# Side-chain changes in a minibinder against RelE

A surface that mixes exposed hydrocarbon, a β-strand edge and charged side chains poses a chemical problem: a partner must cover the nonpolar patches and satisfy backbone hydrogen bonds without stranding a charge. Here that surface belongs to RelE, a bacterial addiction module toxin, and the partner is a 76-residue minibinder. All structures and outcomes are computed, and none comes from a binding measurement.

Target sequence: MKKIVILPSFERSIRRFTSTEKDRLIITLEKFNDFLVTGRISSGLGFKKIRHDIYEFRIDIRLRVIVKDEDDALYMVLAGTHEDIKRYLKDFS

Starting binder: MSARRRRALRRLERQQRRAIARARARGVDPGEDLALAPRLYAALVLPNGQEARVSYEKTPSGEPAWIIDYDADLDQ

Predicted starting complex, target first:
């Protein structure tokens, strides 16, 4: 199983989350961890590929997590809204 | 919460404290925000009984980050 790397950008993005949003994130990370272990995607996770090495999964209808899949590690890059992700991806292109 | 899970949480917390101390000894301060997220790290480490090692190290790009290494893969 690959290492998980939590980037400072991810930490900065979740600093602004309310306590309710953080609770939802925790539940989502538990589902994601279960997916990493079992290979089985739970209902509502919404895991999908956005770019070659970049994937997202959903916290709720508004918030998502962006991960980058490298050879040795899975990088937790950002958590935010659709607009936050579009902004990130524009800079990436 | 079971006694097994509570013991696992205590081990994780000790690992985080040691990682923070090692980073500070090297002149790298993880900051308060990184230290306030132990429940998030626990969510990535504990749910399926996995063992993991938590550290705060530089990535290949030079940016310091929290790393969760799952024990079964690291001992190989």
């Amino acid at each position: 199983m690959k290492k998980i790397v939590i980037l400072p950008s991810f930490e900065r993005s979740i600093r602004r989350f309310t306590s309710t949003e953080k609770d939802r994130l925790i539940i989502t990370l538990e589902k994601f961890n279960d997916f990493l272990v079992t290979g089985r995607i739970s209902s509502g996770l919404g895991f999908k590929k956005i770019r070659h090495d970049i994937y997202e999964f959903r916290i709720d209808i508004r918030l998502r997590v962006i991960v980058k899949d490298e050879d040795d590690a899975l990088y937790m890059v950002l958590a935010g809204t659709h607009e936050d992700i579009k902004r990130y991806l524009k800079d990436f292109s | 919460m079971s006694a097994r899970r509570r013991r696992a949480l205590r081990r994780l917390e000790r690992q985080q404290r040691r990682a923070i101390a090692r980073a500070r000894a090297r002149g790298v301060d993880p900051g308060e925000d990184l230290a306030l997220a132990p429940r998030l790290y626990a969510a990535l480490v504990l749910p399926n009984g996995q063992e993991a090692r938590v550290s705060y190290e530089k990535t290949p790009s030079g940016e310091p980050a929290w790393i969760i290494d799952y024990d079964a893969d690291l001992d190989q």

In the starting model, the binder's second helix lies against target Ile26 and Leu29, while its second strand pairs with the target backbone at Ile4 and Ile6. Each candidate is compared with the baseline, the best design up to that point.

## The loops and the second strand

With G31D introduced, predicted affinity holds steady. Binder Gly31, in a loop, has no lasting target contact, whereas Asp31 forms a salt bridge with target Arg15. Binder Leu40 meanwhile loses target Leu25 and Ile26, which may offset any gain.

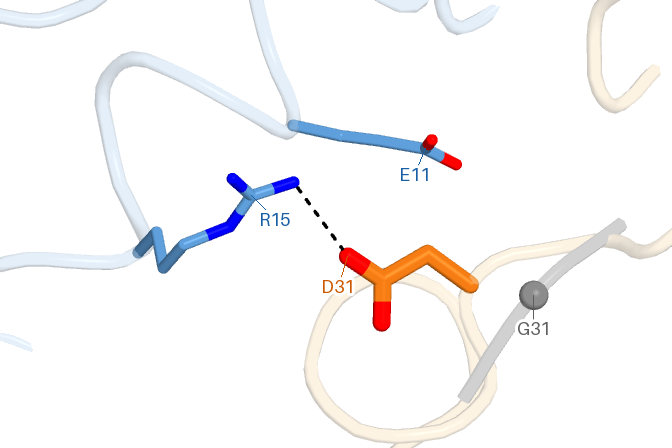
G31D near target Glu11 and Arg15, with the old side chain gray, the new one orange and target residues blue. Here and below, any dashes link polar atoms that lie close in one sampled model; the text follows the consensus of the predictions, so the two can differ.

The L74F change does not move predicted binding. Neither leucine nor phenylalanine at this binder loop position settles against the target, so the larger ring apparently has nothing to cover.

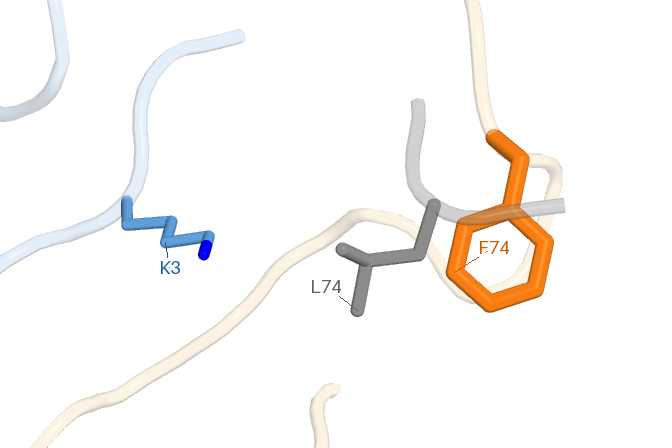
L74F with target Lys3.

The E63R variant is predicted to bind worse. Binder Glu63, on the second strand, rests against target Pro8, but with arginine the complex cannot be placed reliably. Repulsion from nearby target Arg12 is conceivable, although no dependable contacts are available to support that idea.

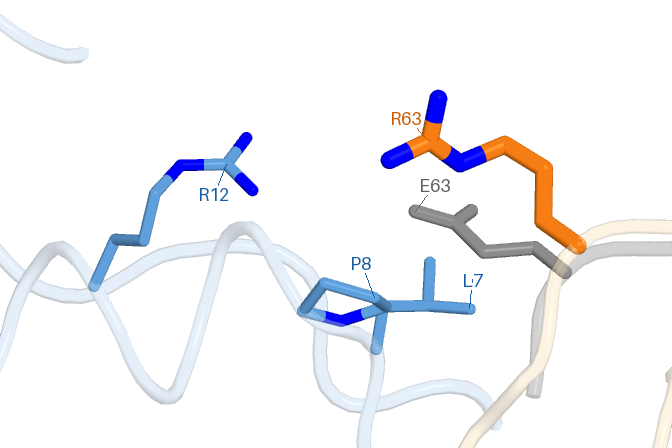
E63R with target Leu7, Pro8 and Arg12.

For D33E, the computed verdict is neutral. Binder Asp33 only grazes target Glu11, and the longer glutamate brushes Arg15 as well without forming a salt bridge.

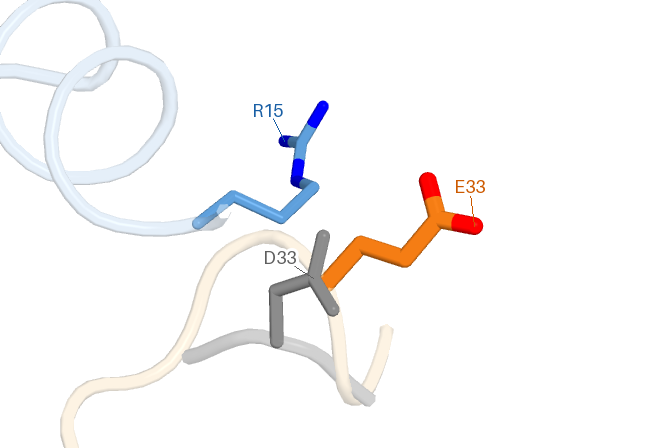
D33E with target Arg15.

With D73N in place, modelled affinity stays about level. This binder loop residue has no persistent partner, charged or neutral. Binder Leu36 gains contact with target Glu11, to no evident benefit. The starting design remains the baseline.

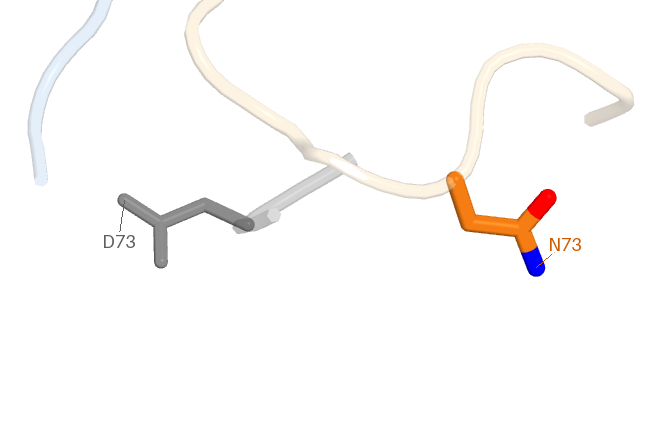
D73N, with the old binder overlaid on the new pose and no target residue near enough to draw.

## The second helix

The Y41L change improves predicted binding. Binder Tyr41 lies against target Ile6, which the smaller leucine only skims. Binder Trp66 now contacts Ile6 and Leu36 reaches target Glu11, while Leu40 loses target Leu29. The benefit may therefore come from neighbors resettling more than from leucine itself. Y41L joins the baseline.

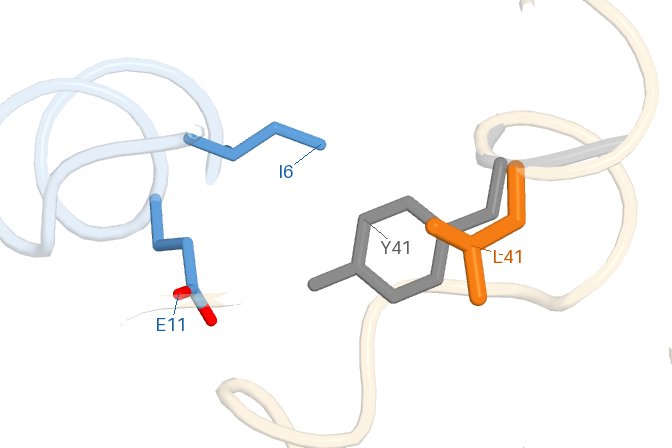
Y41L with target Ile6 and Glu11.

The A43S variant is expected to bind about as well as the baseline. Binder Ala43 meets target Leu29, and serine keeps that contact while adding Ile26. Binder Leu40 trades target Ile26 for Leu29, and binder Pro47 loses target Asn33. A small, uncharged hydroxyl seems tolerable beside these nonpolar residues.

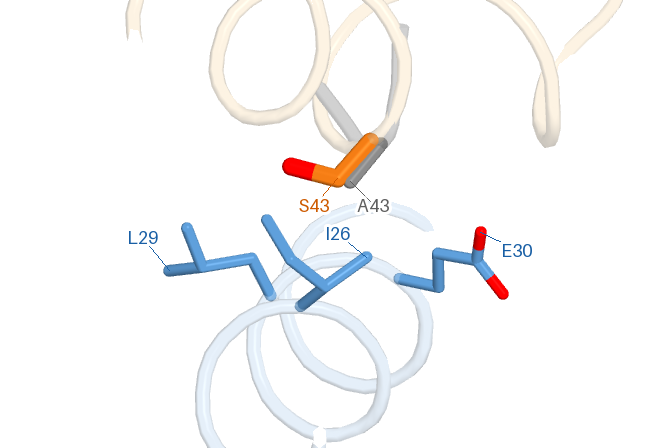
A43S with target Ile26, Leu29 and Glu30.

For P38L, the computed verdict is strongly stabilizing. Neither residue at binder position 38 holds a target contact, so the effect appears indirect. Binder Leu36 moves from target Glu11 to Ile14 and Lys22, and Leu40 leaves target Leu25 and Ile26 while gaining Ile6. Proline lacks an amide hydrogen and restricts the backbone, so replacing it plausibly lets the helix seat these leucines better. The baseline becomes P38L+Y41L.

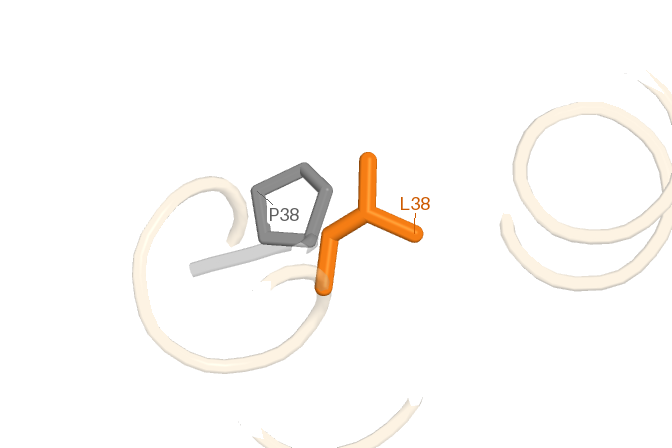
P38L, with no target residue near enough to draw.

With L44P introduced, predicted affinity falls sharply. Binder Leu44 covers target Ile4, whereas proline meets Asn33 in a shifted pose. The salt bridges from binder Arg5 to target Glu30 and from binder Arg39 to target Asp23 disappear, as does the contact of binder Leu36 with target Ile14. New contacts from binder Leu41 and Pro47 to target Asn33 and Val37, respectively, do not compensate. Proline probably distorts the helix as well as removing a nonpolar anchor.

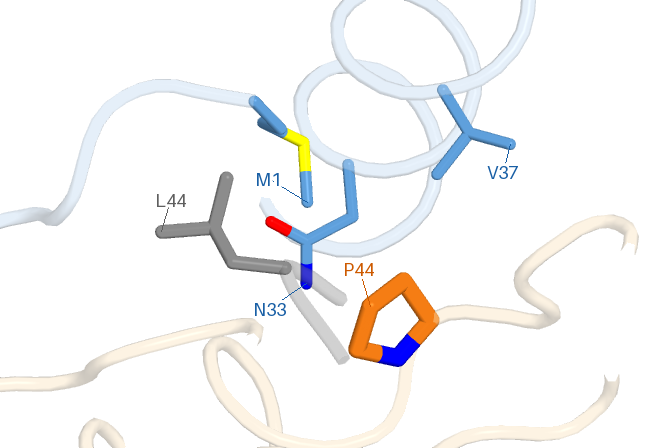
L44P with target Met1, Asn33 and Val37, the old binder overlaid on the new pose.

The L41Y reversion leaves predicted binding essentially unchanged. Tyrosine, like leucine, now makes only glancing contact with target Ile6. Binder Leu44 gains a backbone hydrogen bond to target Asn33, and binder Ile67 meets target Val5. Leucine's earlier advantage thus seems to depend on context and is not evident once Leu38 is present. The baseline keeps Leu41.

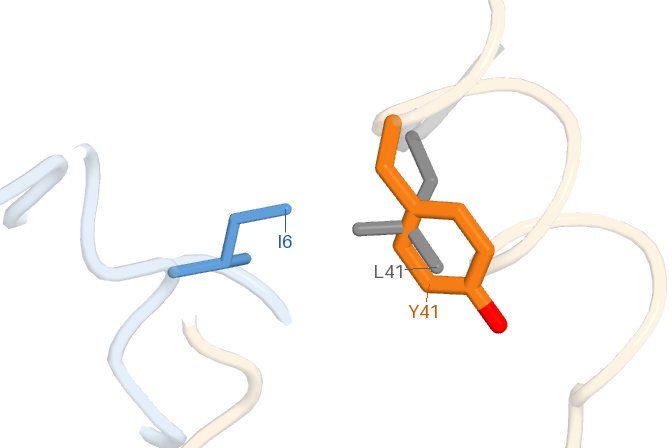
L41Y with target Ile6.

## The paired strand and the loop after it

The I68G variant is predicted to bind far worse. Binder Ile68 both hydrogen-bonds to the backbone of target Ile4 and presses its side chain against that residue. Glycine retains only the backbone pairing, and binder Tyr70 loses target Met1. Added contacts from binder Leu41 and Leu44 do not make up the difference. The strand likely needs both the nonpolar bulk and the stiffness of isoleucine.

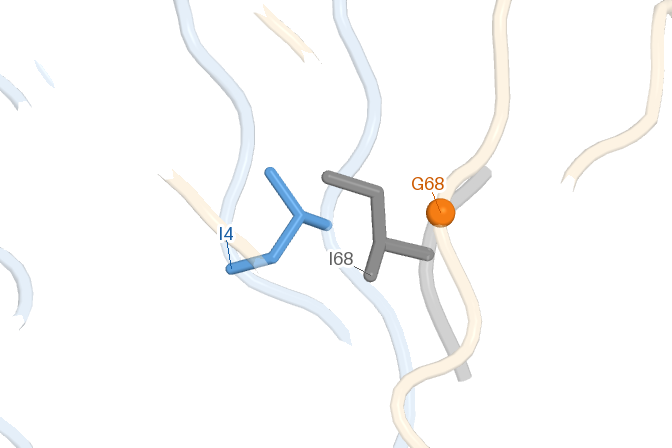
I68G with target Ile4.

For A65L, the computed verdict is strongly destabilizing. Binder Ala65 sits against target Leu7, while leucine also reaches Val5 and Pro8, and binder Tyr70 gains backbone pairing with target Lys2. These additions do not explain the loss. One possibility is that leucine crowds a site suited to a methyl group.

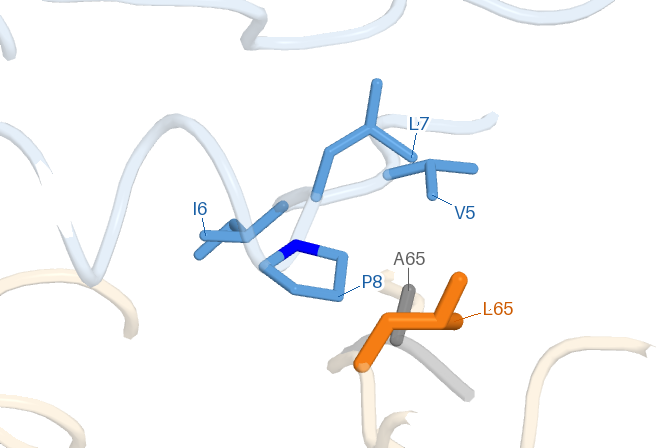
A65L with target Val5, Ile6, Leu7 and Pro8.

With D71L introduced, modelled affinity is little changed. Binder Asp71 has a faint contact with target Met1, and leucine has no regular partner. Extra hydrocarbon in this loop apparently finds no surface to bury.

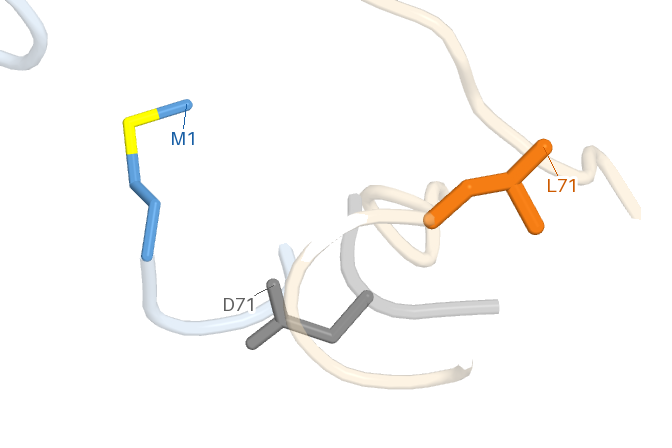
D71L with target Met1.

## The helix face and the loop before it

The A43D change greatly impairs predicted binding. Binder residue 43 gives up target Leu29 for Ile26 and brings a carboxylate close to target Glu30. A new salt bridge from binder Asp33 to target Arg15 and a contact from binder Ile67 to target Val5 do not rescue it. Since serine is tolerated here, the likely problem is charge, through repulsion and the cost of shedding water beside a nonpolar patch.

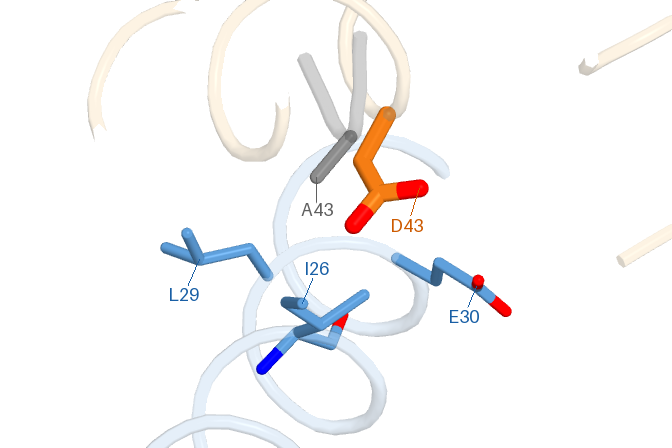
A43D with target Ile26, Leu29 and Glu30.

The L41F variant is expected to bind about as well as the baseline. Phenylalanine engages target Ile6 more fully than leucine does, but binder Leu40 loses target Phe10 and binder Ile68 loses side-chain contact with target Ile4. The ring seems to redistribute packing without adding to it.

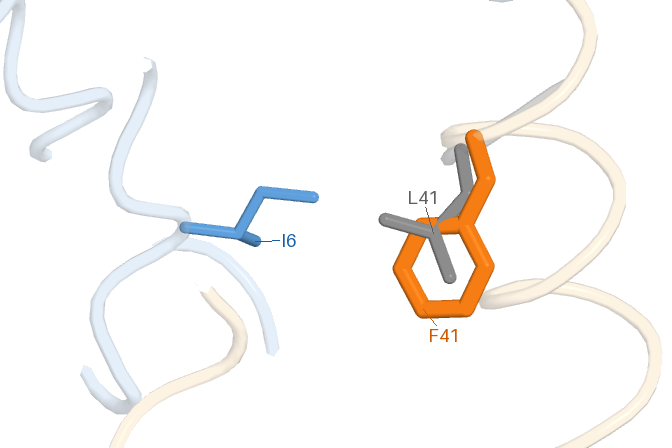
L41F with target Ile6.

For E32K, the computed verdict is neutral. Binder Glu32 only just reaches target Arg15, and lysine has no sustained contact. Charge reversal presumably costs little because the original pairing is marginal.

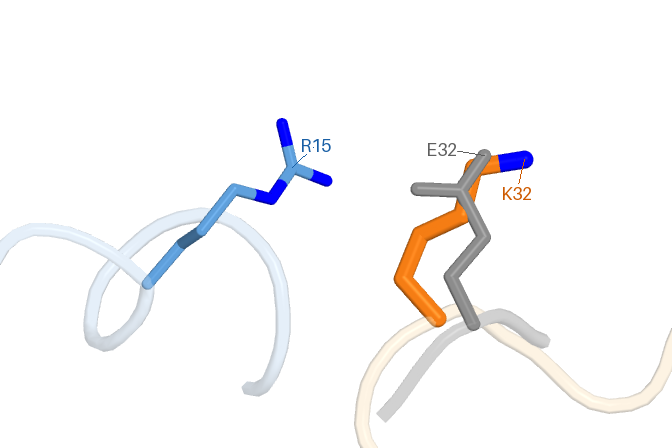
E32K with target Arg15.

## The interface as a whole

The best design is P38L+Y41L. It has a confidently modelled interface and is predicted to bind far better than the starting binder.

Final binder: MSARRRRALRRLERQQRRAIARARARGVDPGEDLALALRLLAALVLPNGQEARVSYEKTPSGEPAWIIDYDADLDQ

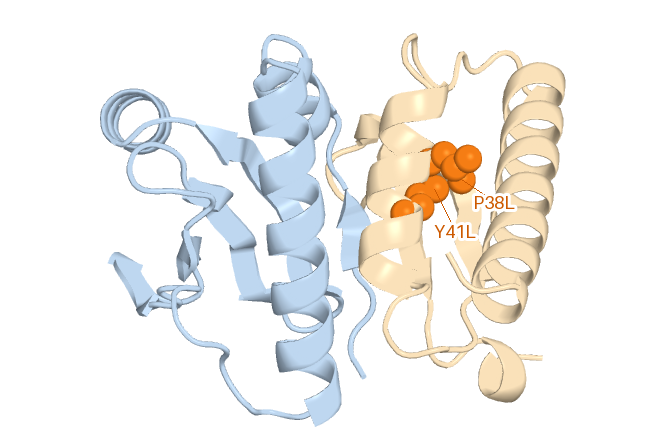
The final complex, with the target pale blue, the binder pale orange and side chains that differ from the start as orange spheres.

The predictions favor a well-formed helix presenting nonpolar side chains, with leucine preferred over proline at binder positions 38 and 44. Binder Leu36 meets target Ile14 and Lys22, Leu40 covers target Ile6, Phe10 and Ile14, and Leu44 covers target Ile4. Alongside them, binder Arg5 and Arg39 pair with target Glu30 and Asp23, although these arginines are not tested individually. Binder position 43 suits a small, uncharged residue, and position 41 accepts leucine, tyrosine or phenylalanine once Leu38 is present.

On the strand, the models favor backbone pairing backed by side-chain packing, with binder Trp66 against target Ile6 and binder Ile68 against target Ile4. They also favor keeping binder Ala65 small and retaining Glu63. The changes tried at binder loop positions 31–33, 71, 73 and 74 offer no clear predicted gain. The binder features to avoid are proline in the contact helix, negative charge at 43, arginine at 63, leucine-sized bulk at 65 and loss of the side chain at 68.